The target is 5-carboxymethyl-2-hydroxymuconate isomerase from Acidimicrobiales.

Target sequence: MPHITIEFSANTCSTMGGPTDIDGLVDAVHDAAISSGLASVDALRTRAVGRNHVAIADRHADNRFIAVIARIGPGRSTEQKKQLADVLIDAVEGFIGVEAASTTMLSSEVQEIESEFRVNRNGVRDRMIERNGG

Starting minibinder: SNPTPEELAELRRRARRVADDLPTPFEQMPALLAALFTFKRSADREGIEIVLDVAEQLYAASGDKRLQRVALFARNFLAAGFGPEARERYGRN

Backbone model:
Amino acid sequence: MPHITIEFSANTCSTMGGPTDIDGLVDAVHDAAISSGLASVDALRTRAVGRNHVAIADRHADNRFIAVIARIGPGRSTEQKKQLADVLIDAVEGFIGVEAASTTMLSSEVQEIESEFRVNRNGVRDRMIERNGG
Amino acid sequence: SNPTPEELAELRRRARRVADDLPTPFEQMPALLAALFTFKRSADREGIEIVLDVAEQLYAASGDKRLQRVALFARNFLAAGFGPEARERYGRN
């Protein structure tokens, strides 16, 4: 059900000379979402997208951003949505560490989409059930 | 919304028991992370240190990278949130 997108300035990425292993960040955010109890593993999709053309604050070359956006269905309380946003930004902070965080703008947000405007066809859940023997 | 001191104490007891109560990294990782994020938002240094110790123990036992990542989070939260002594003690990575 939830879609999580990690949007980042390209200078974040270790393959571009930055401080962060993006695949590791994706794994960290994915695990954190699972831990929140608000995203079942059989429906969770987490991805990252780098942005090459950015202007960040005063344009200092060390400036970076990482923005996490979760899109979810209805039925969660305001408190649960706030908790999810907190967990996601804490996961980013916890993964990248103090030094990288000191020059990175971090944000998270939760966007709710009404059931009428969501369609899901999930064969992956069937494969997970088969792997668990059931 | 914010846990009481008694709720935090109970969560610390549960975090200590994760190795005994949950048999697999698949179960252990979400339980430890949920506790960790609660301790982080509550500024509960003792709670974060418990999660670190348990995650390192479980990583040593299983080799599962999810548990190593929990320990990484705990170290980074400790280094960031509890002043210069904690930064020096935990901020080696």

Every binding outcome here is a prediction drawn from a modeled interface, so structures and outcomes alike were computed rather than measured.

The first design changed binder Pro30 to Arg in helix 2 and Leu72 to Tyr in helix 4, and scored level with the starting sequence, which remained the reference. Arg30 kept the proline's contact with target Ser35 but lost Ile34, which binder Phe26 picked up. Tyr72 still lay against target Phe95 and added a hydrogen bond to its backbone.

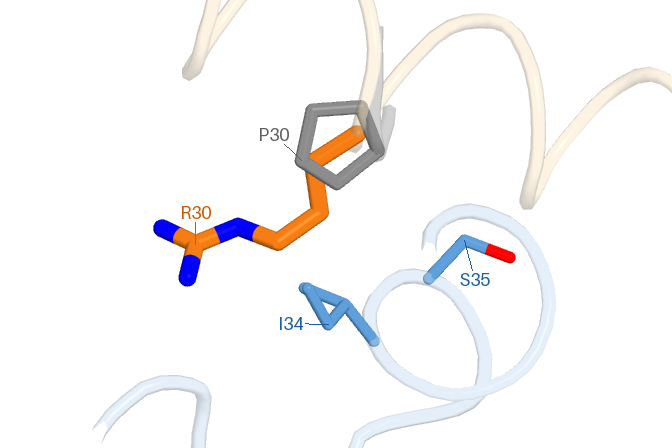
Pro30 to Arg, with the old side chain in gray, the new one in orange, and target Ile34 and Ser35 in blue. Throughout, dashed lines are the polar contacts of just the one model drawn; some don't hold up in repeat predictions, and the text doesn't count them.

Changing Asp53 to Glu in binder helix 3 left predicted binding about the same and was not kept. The substitution preserved the charge, and neither side chain made lasting contact with the target.

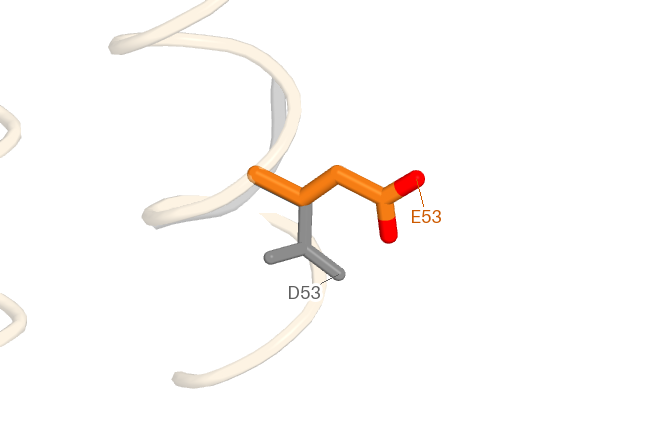
Asp53 to Glu, with no target residue close enough to draw.

Lys40 to Arg, in binder helix 2, gave a poorer predicted binder and was dropped. Both residues formed salt bridges with target Asp90 and Glu93, but only lysine also nestled against Asp90. Charge alone was apparently not enough, and the broader guanidinium group may have fitted less closely.

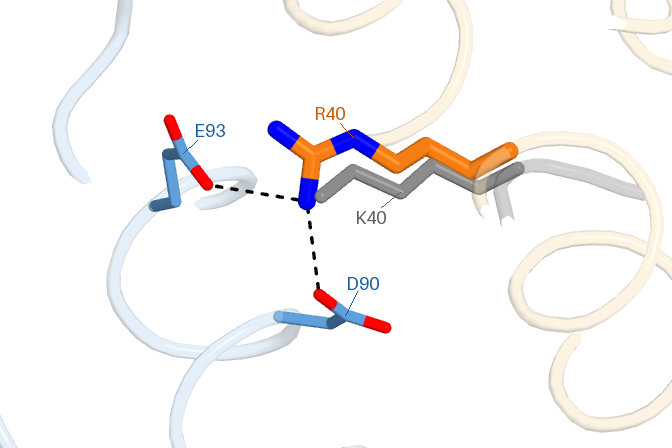
Lys40 to Arg beside target Asp90 and Glu93.

On its own, binder Leu72 to Tyr was disfavored by the calculation and set aside. Tyrosine again touched target Phe95 and hydrogen-bonded to its backbone, but binder Asn76 lost contact with target Gly97. The larger ring may have cost its neighbor more than the new bond repaid, and the neutral result of the earlier pair suggests that Arg30 had offset this cost.

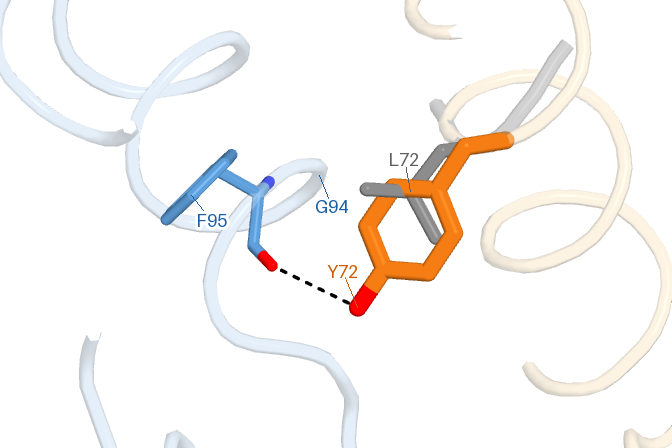
Leu72 to Tyr near target Gly94 and Phe95.

The next design combined Leu33 to Lys with Arg41 to Tyr in binder helix 2, and it scored far below the reference. Leu33 had rested against target Asp31 and Ser35, while Arg41 only grazed Asp86 and Asp90. The variant could not be placed reliably on the target, and neither substitution was kept. Burying a charge where leucine had fitted is a plausible cause, but the two effects could not be separated.

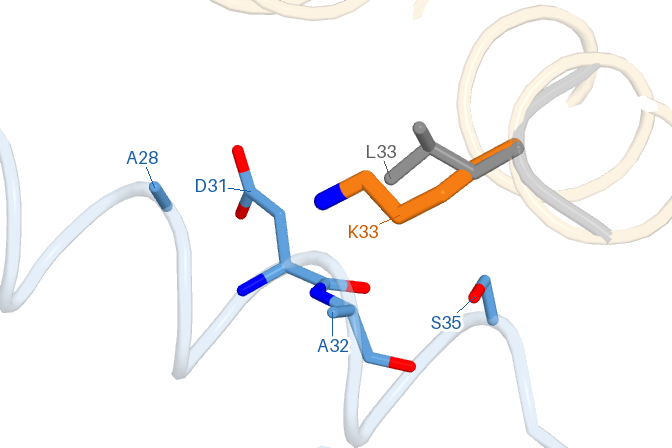
Leu33 to Lys, overlaid on the reference pose, with target Ala28, Asp31, Ala32 and Ser35.

In binder helix 1, Arg14 to Thr made no appreciable difference to the prediction. Neither residue engaged the target consistently, and Arg14 stayed.

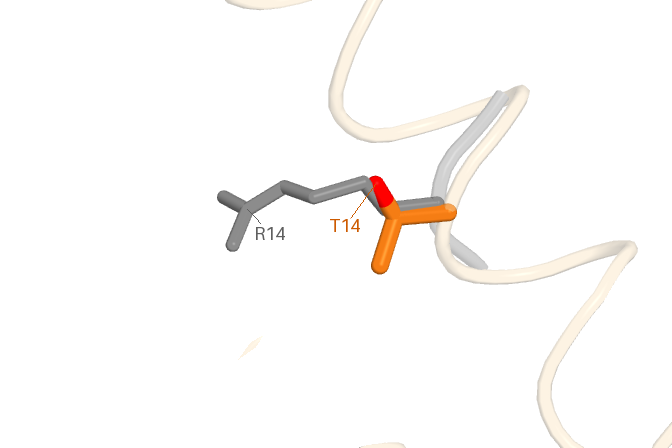
Arg14 to Thr, with no target residue within drawing range.

Phe77 to Lys, in binder helix 4, was predicted to weaken binding greatly and was discarded. The phenyl ring had covered target Asp90 and Gly94, whereas the lysine variant had no dependable binding pose. Glycine leaves a helix backbone exposed, and a flat ring probably covers that surface better than a flexible, charged chain, even with acidic residues nearby.

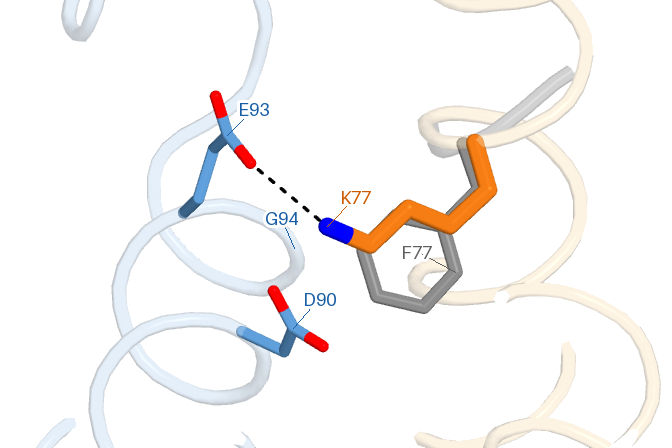
Phe77 to Lys with target Asp90, Glu93 and Gly94.

Pro25 to Val and Pro30 to Ala, made together in binder helix 2, produced a better predicted binder that became the reference. Position 25 had no persistent target contact before or after. Ala30 only brushed target Ser35, where proline had met both Ile34 and Ser35. Elsewhere, binder Phe26 gained contact with target Ile34, and the backbone of binder Ser1 hydrogen-bonded to target Glu79. Removing the prolines may have let the helix settle differently, though neither substitution could be credited alone.

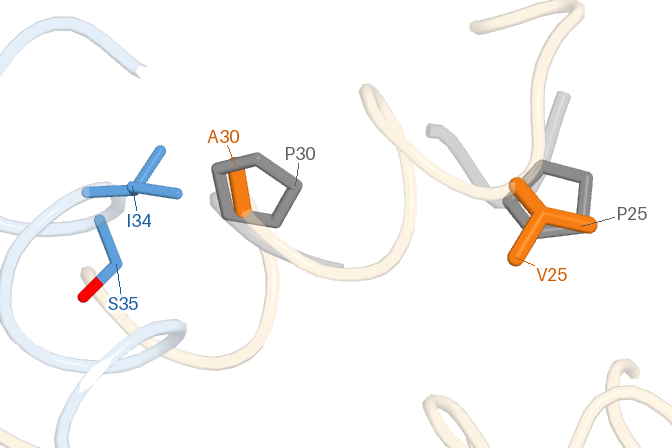
Pro30 to Ala and Pro25 to Val, with target Ile34 and Ser35.

Binder Phe77 to Leu was strongly disfavored, so phenylalanine stayed. The modeled complex was too uncertain to show what replaced the ring's contacts with target Asp90 and Gly94. Since leucine fared badly as lysine had, hydrophobicity alone seemed insufficient, and the ring's size or flatness probably mattered.

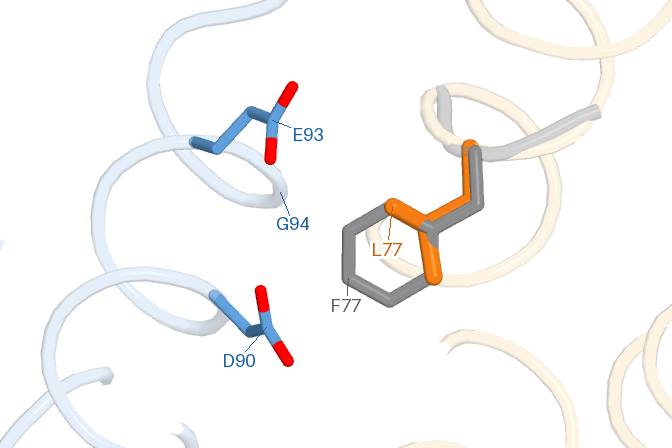
Phe77 to Leu, superimposed on the reference pose, with target Asp90, Glu93 and Gly94.

Pairing Ser1 to Ala with Arg92 to His, in the binder's terminal loops, left expected affinity essentially unchanged, and neither was adopted. The backbone hydrogen bond to target Glu79 faded to a marginal contact, while position 92 had no stable partner either way. That hydrogen bond was therefore probably worth little.

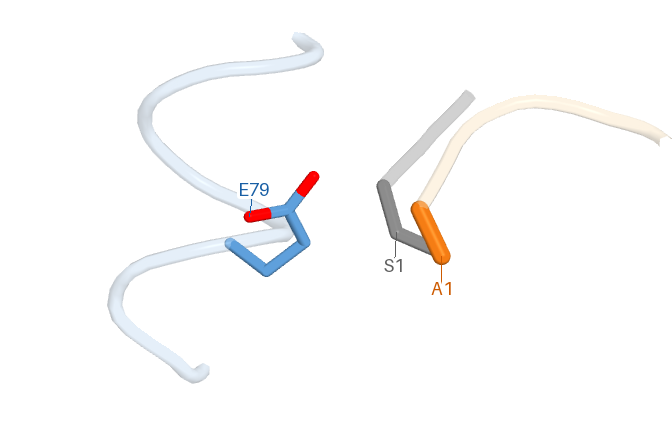
Ser1 to Ala beside target Glu79.

Binder Ala30 to Leu was expected to enhance affinity and was carried into the reference. Where alanine had scarcely reached target Ser35, leucine sat against both Ile34 and Ser35. Binder Phe26 lost target Ile34, and binder Arg41 loosened its contact with target Asp86. A larger aliphatic side chain is a natural partner for isoleucine, which plausibly outweighed those losses.

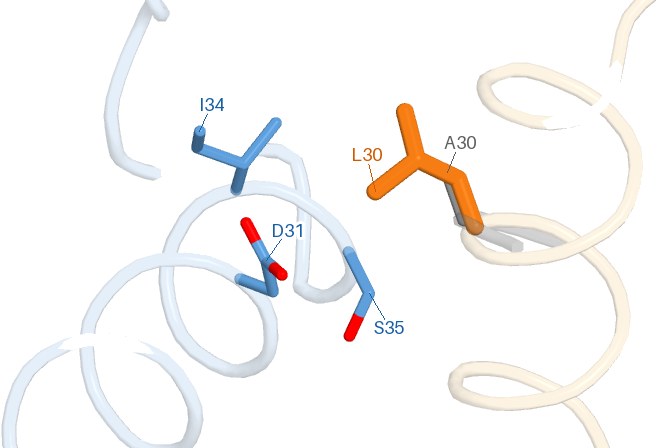
Ala30 to Leu with target Asp31, Ile34 and Ser35.

A design carrying Ala34 to Gln in binder helix 2 and Phe77 to His in helix 4 was a much poorer predicted binder and went no further. Binder position 34 only skimmed target Ser35 in either form. His77 retained the contacts with target Asp90 and Gly94 and even hydrogen-bonded to the Asp90 backbone, so the contacts did not explain the drop. The other results at position 77 cast suspicion on the smaller, more polar ring, but Gln34 could not be cleared.

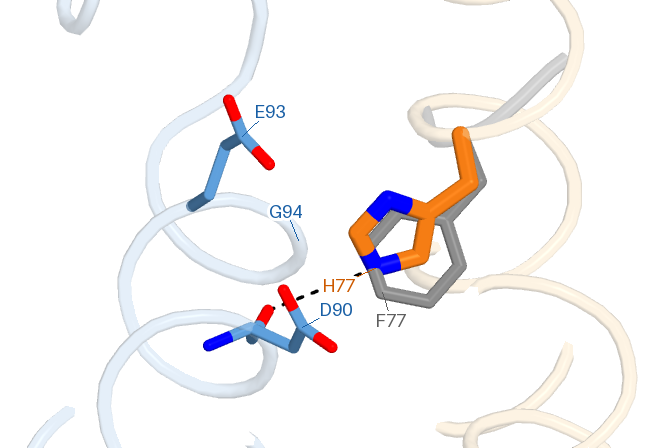
Phe77 to His near target Asp90, Glu93 and Gly94.

At the binder's C terminus, Asn93 to Ala scored about even with the reference and was left out. This loop position had no regular target contact with either side chain.

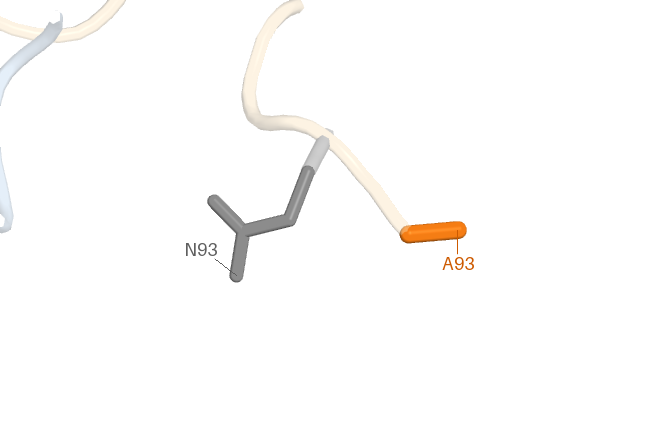
Asn93 to Ala, with the earlier binder overlaid on the new pose and no target residue near enough to show.

Arg41 to Tyr in binder helix 2, together with Ala80 to Val in helix 4, was predicted to weaken binding, and both were dropped. Arg41 had hardly reached target Asp86, whereas Tyr41 lay against Val87 and Asp90 and hydrogen-bonded to Asp90 and the backbones of Asp86 and Val87. Val80 firmed up a faint contact with target Val98. However, binder Lys40 lost its salt bridges to target Asp90 and Glu93, and binder Asn76 lost target Gly97. The new interactions seem to have displaced more valuable ones, with each substitution's share unresolved.

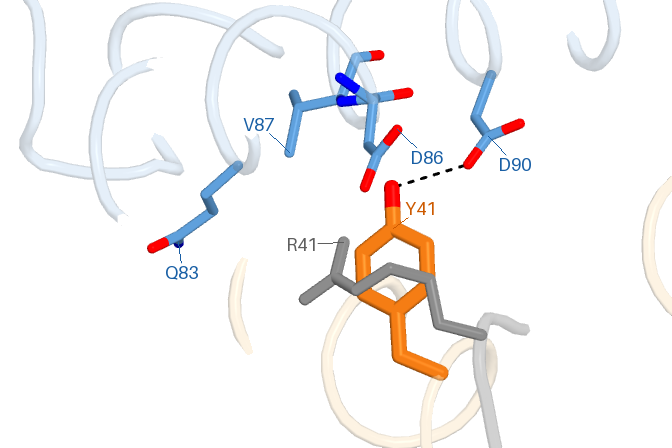
Arg41 to Tyr among target Gln83, Asp86, Val87 and Asp90.

Phe73 to Ile, in binder helix 4, scored above the reference, and this design took its place. Phenylalanine had touched target Ala28, Ala91, Gly94 and Phe95, while isoleucine kept only Gly94, and binder Arg87 lost target Val98. The contacts did not account for the gain. One possibility is that the ring had been crowded, and a smaller hydrophobe let the surrounding helices seat more comfortably.

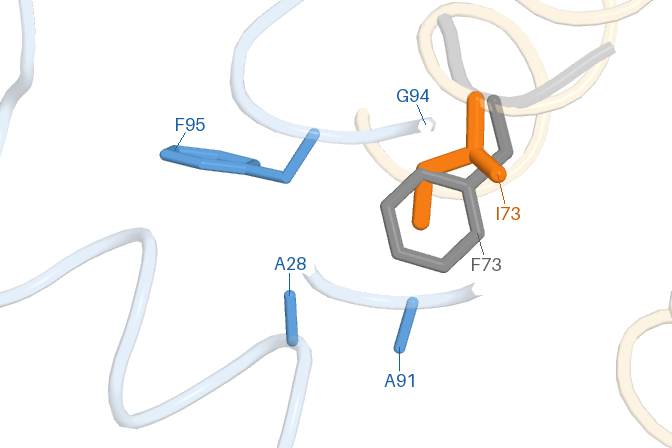
Phe73 to Ile with target Ala28, Ala91, Gly94 and Phe95.

The calculation was indifferent to Phe37 to Tyr in binder helix 2, so Phe37 remained. Either ring lay across target Ala32, Val87, Asp90 and Ala91, although with tyrosine binder Leu33 lost target Ser35. This mostly nonpolar patch seemed to accommodate the hydroxyl without rewarding it.

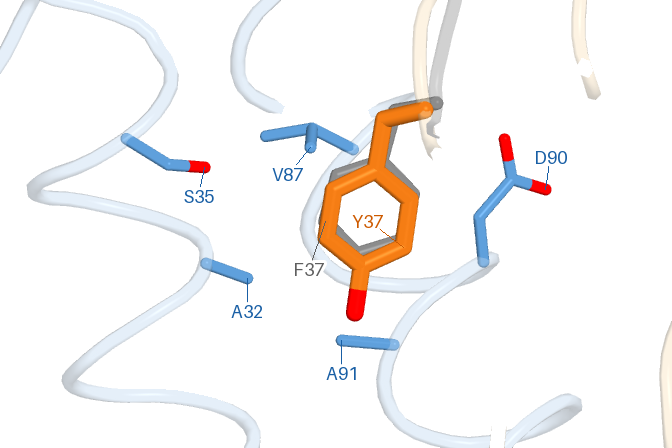
Phe37 to Tyr with target Ala32, Ser35, Val87, Asp90 and Ala91.

With Ala74 to Ser in binder helix 4, predicted binding held steady and the reference stood. Unlike its neighbor Ile73, this position made no sustained contact with the target in either form.

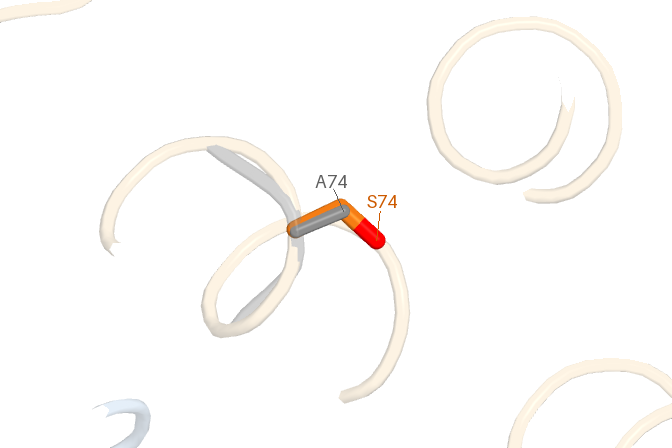
Ala74 to Ser, with no target residue close enough to appear.

Phe26 to Pro, in binder helix 2, was neither favored nor disfavored and was not retained. Phenylalanine's contact with Val41 in a target loop disappeared, which suggests it had contributed little. Proline is also often tolerated near the start of a helix.

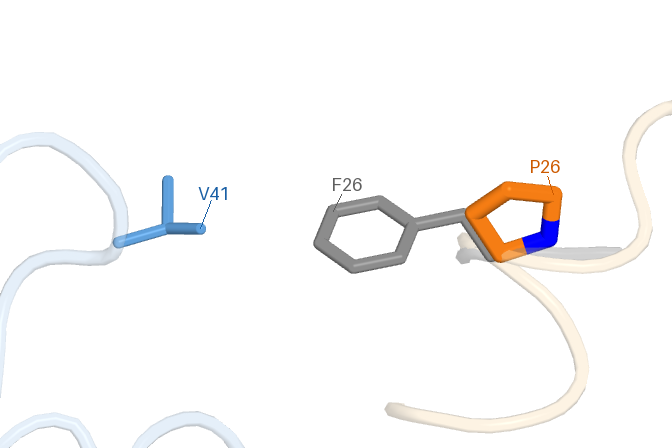
Phe26 to Pro beside target Val41.

Asn2 to Ser, in the binder's N-terminal loop, scored on a par with the reference and was not taken up. Neither residue held on to the target, and binder Arg87 regained contact with target Val98 without evident benefit.

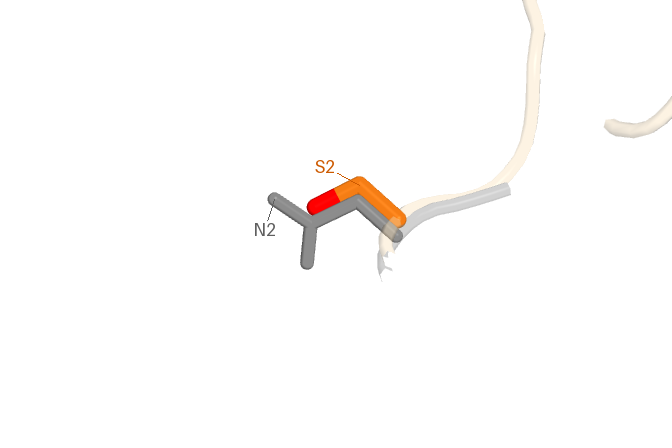
Asn2 to Ser, with no target residue in range to draw.

The best design overall carried Pro25 to Val, Pro30 to Leu (by way of Ala) and Phe73 to Ile. It was a far better predicted binder than the start, and its interface was modeled with confidence.

Final sequence: SNPTPEELAELRRRARRVADDLPTVFEQMLALLAALFTFKRSADREGIEIVLDVAEQLYAASGDKRLQRVALIARNFLAAGFGPEARERYGRN

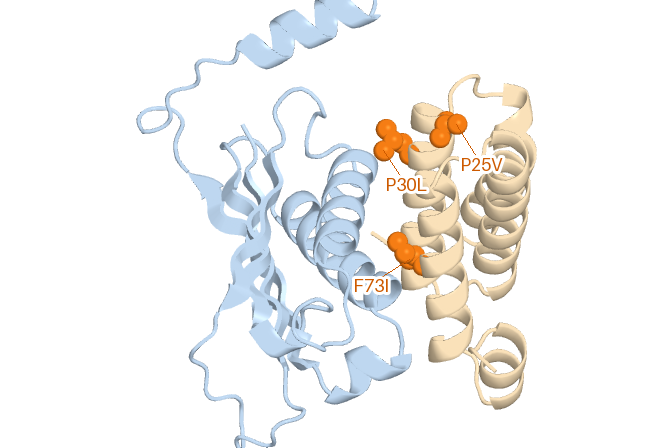
The whole final complex, with the target in pale blue, the binder in pale orange and the side chains that differ from the start as orange spheres.

For this target, the predictions favored a hydrophobic face on binder helices 2 and 4, flanked by positive charges. On helix 2, that meant leucine at position 30 against target Ile34 and Ser35, an aromatic ring at 37 over target Ala32, Val87 and Ala91, and lysine in preference to arginine at 40 for target Asp90 and Glu93. On helix 4, it meant leucine at 72 against target Phe95, the more compact isoleucine at 73 against Gly94, and especially phenylalanine at 77 over Asp90 and Gly94.

Other contacts persisted without being tested individually. Binder Met29 and Leu33 lay against target Asp31, binder Arg69 formed salt bridges with target Asp27 and Asp31, and binder Asn76 hydrogen-bonded to the backbone of target Gly94.

The predictions argued against keeping the proline pair at binder positions 25 and 30, trading Phe77 for a smaller or charged residue and, less certainly, putting a charge at 33. They also disfavored designs that gained hydrogen bonds while losing existing contacts at binder Lys40 or Asn76, and substitutions confined to the termini or to positions off the interface made little difference.